# Reshaping a minibinder against a HIRAN domain protein

We began with a helical minibinder of 92 residues, which laid its first two helices against a HIRAN domain-containing protein from Curtobacterium sp. MCPF17_047. All structures and outcomes here were computed, not measured, and may be mistaken.

Target: MTADLRPLGGARLRIVGTAHVVPHSKRKTVGGDAYMLVREPKNQHDLNAVAVYDATRKVGYLARAKAASYAPQLDRIGAKGYRVAGEPPVDSMKLWVVLPPIAALRAYPTVERGGPTNKV

Starting design: SEEELLFEIMVYIQSQRDRILASDLPEEVKADLAALFEEVTEIRAGRDLEAVLDAGERLFRRQRELTGSPDADRNLRTLARFRRKVRAERAR

Predicted complex (target, then binder):
């Protein structure tokens, strides 16, 4: 189950690490006006890692300091992915997401895990 | 929804790409598999769930051919589960 965080608004943040995850030949094909955040709690480099996906592939991560701030709230919410807004690139390879304020995330409800089996 | 399934399939396949590229496999094997992963992302842009599953299957069958790893068999079983979910979603 995914959570749509776009209604919460927020401020833009640079997506980092794109050169490590996207082949150079594809760098002009990535990005858009919407992204999905995906927690990687077993990431060997950062247990707070928050990956960023566009419509087709992983395109980077939140910066380490932001990941440390956001990861606990994302883990409390418990979704498989968190939809956020982005800014499509214009004459630049820089990619930007719009992150909600932490206070808004604290108020966001924990999602119910799991579609049940066909029970009421 | 089909959109959520497409996303879940994409994240799964991406996680396997990350594993493959971080592994001790020969660079030639990694390059072969990475090229197939790029084909999956191109097909993903077309948003055809069955085509994405077919491309993922080609990727993981090639992984099995090149590595013999139990990971490839697990990946193929995981795609089979996704395909069943896609078909159940379409049947309502």
């Amino acid at each position: 189950m995914t959570a749509d965080l776009r209604p919460l608004g927020g401020a833009r943040l640079r997506i980092v690490g794109t050169a490590h995850v996207v082949p150079h030949s594809k760098r002009k094909t990535v990005g858009g006006d919407a992204y999905m955040l995906v927690r990687e709690p077993k990431n060997q480099h950062d247990l707070n890692a928050v990956a960023v996906y566009d419509a087709t592939r992983k395109v980077g991560y939140l910066a380490r300091a932001k990941a440390a701030s956001y990861a606990p709230q994302l883990d409390r919410i418990g979704a498989k992915g968190y939809r956020v807004a982005g800014e499509p690139p214009v004459d630049s390879m820089k990619l930007w997401v719009v992150l909600p304020p932490i206070a808004a995330l604290r108020a966001y409800p924990t999602v119910e895990r799991g579609g049940p089996t066909n029970k009421v | 929804s089909e959109e959520e399934l497409l996303f879940e399939i994409m994240v799964y396949i991406q996680s396997q790409r990350d594993r493959i590229l971080a592994s001790d496999l020969p660079e030639e094997v990694k390059a072969d598999l990475a090229a197939l992963f790029e084909e999956v992302t191109e097909i993903r842009a077309g948003r055809d769930l069955e085509a994405v599953l077919d491309a993922g299957e080609r990727l993981f069958r090639r992984q099995r051919e090149l590595t013999g790893s139990p990971d490839a068999d697990r990946n193929l079983r995981t795609l089979a589960r996704f395909r069943r979910k896609v078909r159940a979603e379409r049947a309502r």

On helix 1, binder F7 and V11 covered a hydrophobic patch formed by the target's strand residues M36, V38 and Y53. On helix 2, binder E38 and E42 faced a basic patch around target K26 and R57. This design was our first incumbent, the one to beat.

## F7R, V11A and D18M

Binder F7 rested on target T2, M36, V38 and G81, V11 met target V38 and Y53, and D18 paired with target K58. Replacing all three brought a large predicted loss, and the binder could no longer be placed reliably. Stripping hydrophobic cover from the strands probably contributed.

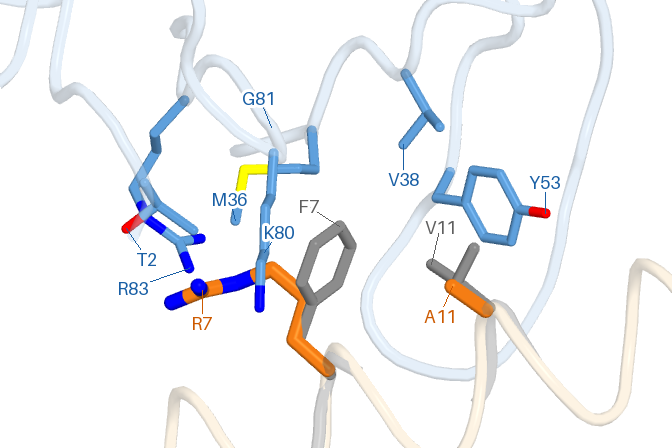
F7R and V11A overlaid on the incumbent's pose near target M36, V38 and Y53, with old side chains gray, new ones orange and target residues blue. Each close-up shows one of several predicted models, with close polar atoms joined by dashes; some don't hold up in repeat predictions, and the text doesn't count them.

## F7P, R17K and E38R

Besides F7, this design changed R17, which hydrogen-bonded to the backbone of target V21, and E38, which bridged target K26 and R57. It ranked far worse, with no dependable pose. Proline may have disturbed helix 1, while arginine at 38 likely repelled the basic patch.

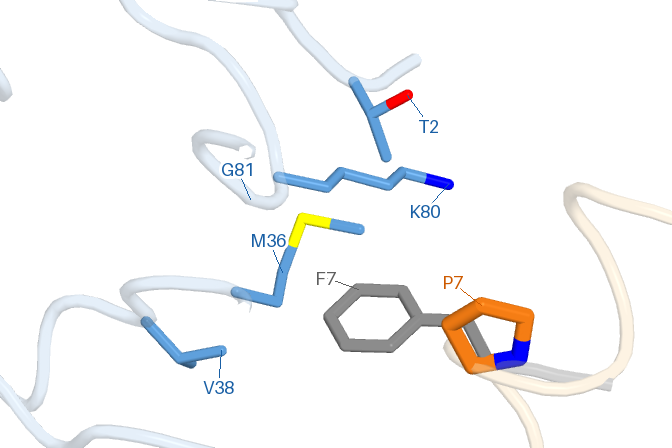
F7P superimposed on the incumbent's pose beside target M36 and V38.

## Q14E, E38Q and E42F

Binder Q14 lay against target Y53 and K58, hydrogen-bonding to the latter's backbone, while E38 and E42 both paired with target K26. The predicted loss was large, and the placement uncertain. Removing both acids opposite that lysine was a plausible cause, though Q14E could have contributed.

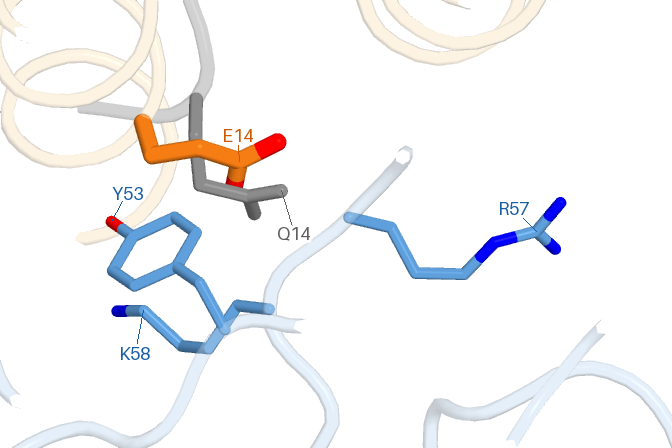
Q14E with target Y53, R57 and K58.

## L49P

Binder L49, in helix 3, had no lasting contact with the target. With proline there, the ranking was essentially unchanged, and the incumbent stayed. Proline also remained off the interface. Binder Q14 lost its hydrogen bond to target K58, apparently at little cost.

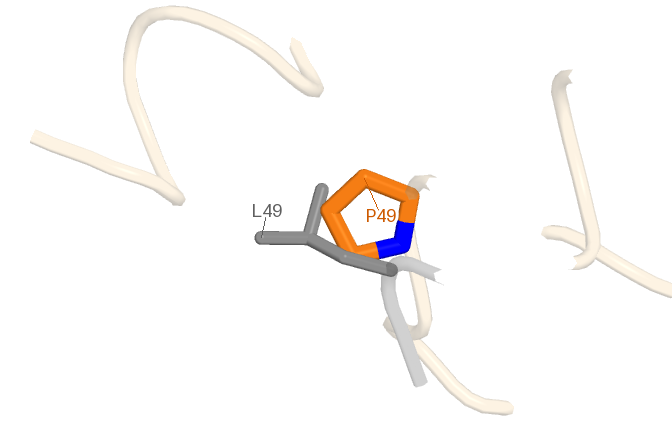
L49P, with no target residue close enough to show.

## E8F, M10G and F37L

Here, binder E8 had formed a salt bridge with target K80, M10 had leaned on target Y53 and T56, and F37 had grazed target R57. The combination ranked far worse and found no convincing position. Losing the charge pair and putting flexible glycine into a helix could both have hurt.

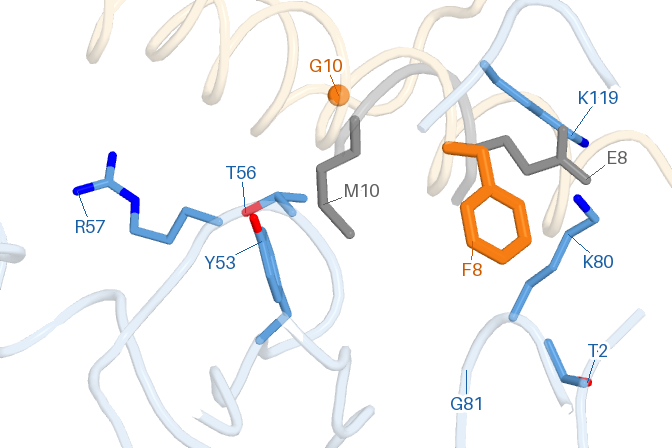
E8F and M10G near target Y53, T56 and K80.

## F7Q

Now F7, the ring lying across target M36 and V38, changed alone. A large predicted loss followed, leaving no trustworthy pose. This time we could assign the effect to one position: polar glutamine presumably could not replace an aromatic ring on that greasy surface.

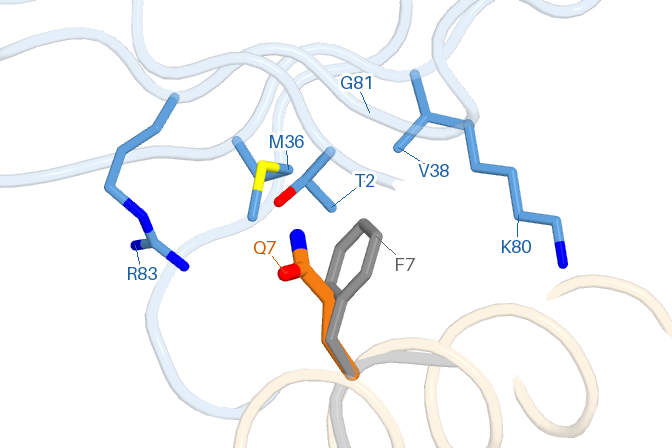
F7Q overlaid on the incumbent's pose near target T2, M36, V38 and G81.

## M10L

Leucine replaced the binder methionine that touched target Y53 and T56. The design ranked about level with the incumbent and was not kept. Leucine preserved both contacts and reached target R57, suggesting that a similar hydrophobic side chain served equally well.

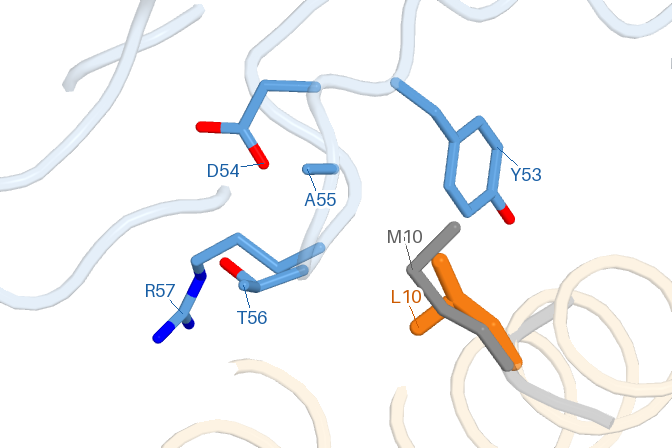
M10L beside target Y53, T56 and R57.

## D18E, E38R and E42R

Binder D18 sat near target E40 and paired with target K58, while E38 and E42 engaged the basic patch. This design ranked far worse, with no reliable placement. D18E conserved its charge, so the two reversals opposite target K26 were the likelier culprits.

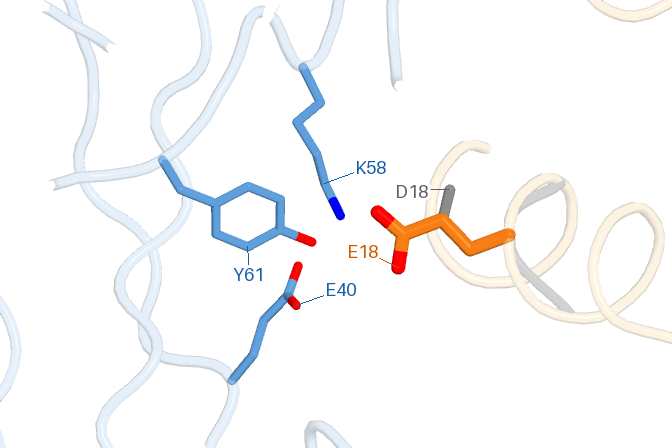
D18E laid onto the incumbent's pose near target E40, K58 and Y61.

## D24G, E42D and R44A

Binder D24 lay in a loop without steady target contact, E42 paired with target K26, and R44 touched target T56 and hydrogen-bonded to the backbone of target A55. Together the substitutions gave a large predicted gain, making this the incumbent.

D42 kept the salt bridge, and A44 still met target T56. Binder E38 and T41 gained hydrogen bonds to target K26, while R47 took over the bond to target A55. Meanwhile, binder M10 loosened its packing and R17 lost its hydrogen bond. Shorter side chains may have let helix 2 settle closer, but no single substitution could be credited.

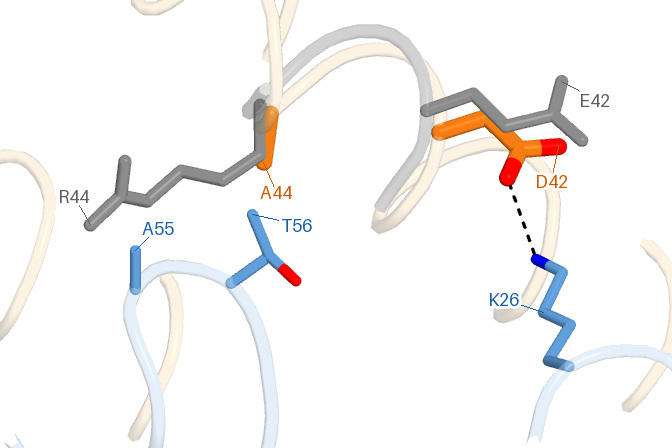
R44A and E42D with target K26, A55 and T56.

## F7Y, V11I and Q14R

Binder F7 and V11 covered the hydrophobic strands, and Q14 adjoined target Y53 and K58. Against the new incumbent, the design ranked far worse, and its pose was doubtful. All three replacements were larger, so crowding was one possible explanation.

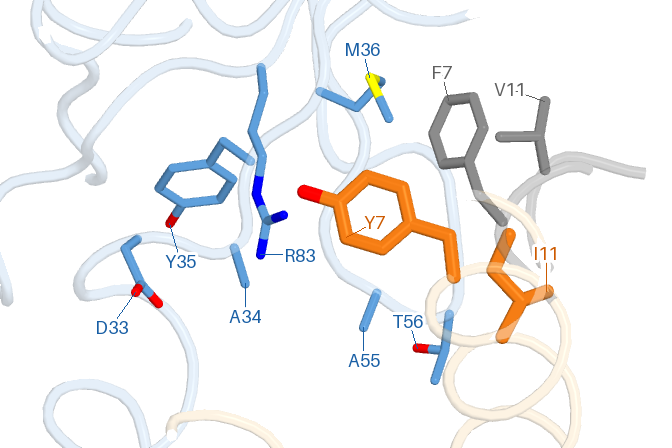
F7Y and V11I with target Y35, M36, A55 and T56.

## M10K

By now, binder M10 only brushed target Y53 and T56. Lysine there produced a large predicted loss. It hydrogen-bonded to the backbone of target A55, and binder R17 regained its bond to target V21, but E4 and E38 lost hydrogen bonds to target T2 and K26, respectively. A positive charge near target R57 may have unsettled the wider interface.

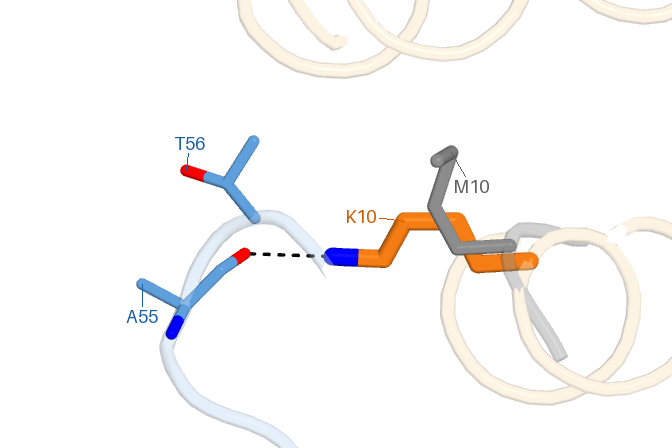
M10K beside target A55 and T56.

## R17L

In the incumbent, binder R17 sat close to another positive charge, target R57. The leucine design ranked better and was carried forward. L17 made no persistent target contact, so the benefit probably came from relieving repulsion.

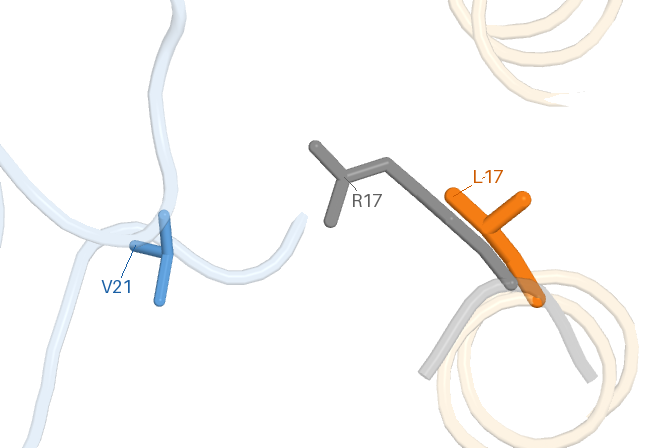
R17L near target V21.

## A44V, A45K and P70S

Binder A44 rested on target T56, A45 skimmed it, and P70 lay off the interface in helix 4. The result was a predicted gain, and all three substitutions joined the incumbent.

V44 still met target T56, K45 only grazed it, and S70 remained uninvolved. Binder M10 now packed against target A55 and T56. Valine may have filled the space beside this loop better, although its effect was not isolated.

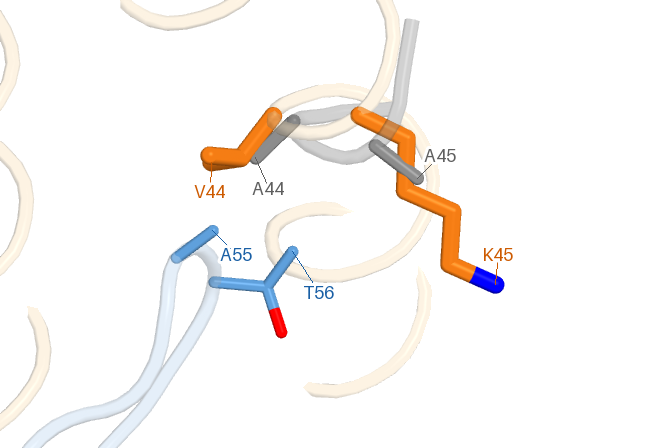
A44V and A45K beside target A55 and T56.

## F7D, M10S and T41Y

Binder F7 covered the strands, M10 met target A55 and T56, and T41 hydrogen-bonded to target K26 while touching target R57. Changing them ranked far worse and left the pose unresolved. Aspartate on the hydrophobic patch might have been enough, though bulky tyrosine could also have interfered.

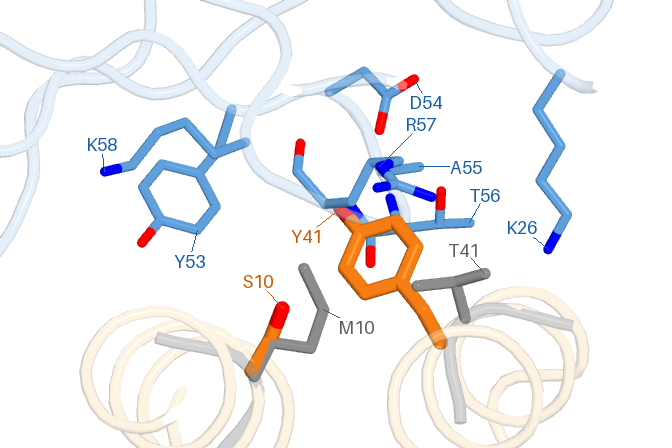
T41Y and M10S overlaid on the incumbent's pose near target K26, T56 and R57.

## F7E, E8L and E38K

These substitutions removed the binder's ring on target M36 and V38, its acid beside target K80, and its acid between target K26 and R57. The predicted loss was large, with no credible pose. Both helices had probably lost their footing.

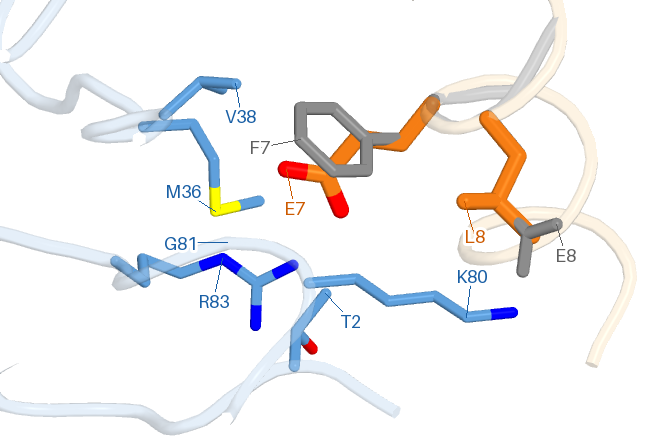
F7E and E8L superimposed on the incumbent's pose near target M36, V38 and K80.

## M10Q, T41S and V44A

Binder M10 and V44 both touched target T56, while T41 engaged target K26 and R57. This design ranked worse, so the incumbent stood.

Q10 hydrogen-bonded to the backbone of target A55, and S41 bonded to target T56 instead of K26. Binder A44 and K45 packed against target T56, and F37 against target R57. The new contacts seemingly did not repay the lost hydrophobic bulk and the bond to the target lysine.

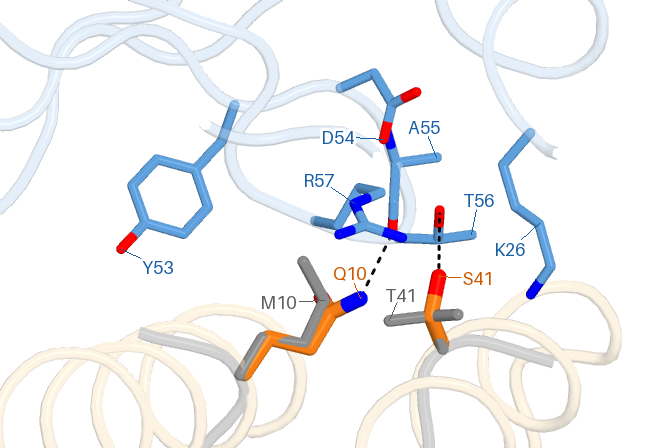
M10Q and T41S with target K26, A55, T56 and R57.

## What the predictions favored

The best design carried R17L, D24G, E42D, R44V (by way of alanine), A45K and P70S. It ranked far better than the start, with a confidently modelled interface.

Final design: SEEELLFEIMVYIQSQLDRILASGLPEEVKADLAALFEEVTDIVKGRDLEAVLDAGERLFRRQRELTGSSDADRNLRTLARFRRKVRAERAR

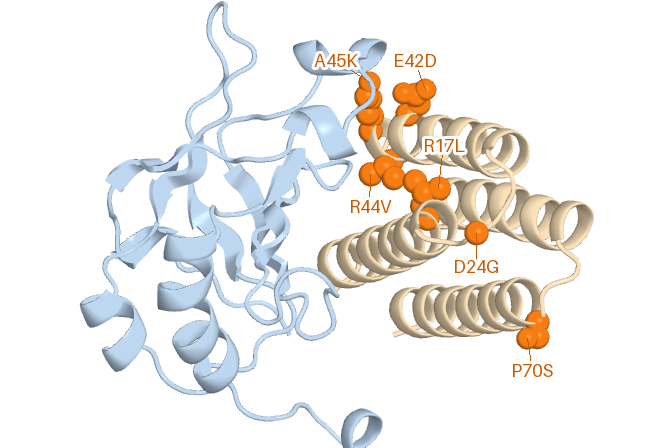
The final complex, with the target pale blue, the binder pale orange and side chains differing from the start as orange spheres.

On helix 1, the predictions favored phenylalanine at 7 against target M36 and V38. Every design replacing it ranked far worse, although only glutamine was tested alone. Position 10 suited methionine or leucine rather than lysine, and neutral leucine beat arginine at 17. Binder V11 and Q14 covered target Y53, while E8 and D18 paired with target K80 and K58, but those binder positions changed only in combinations.

On helix 2, the predictions favored acids at 38 and 42 and threonine at 41 facing the basic patch, with a compact nonpolar residue at 44 against target T56. The things to avoid were polar or charged replacements for the aromatic anchor, and positive charge opposite target K26 and R57.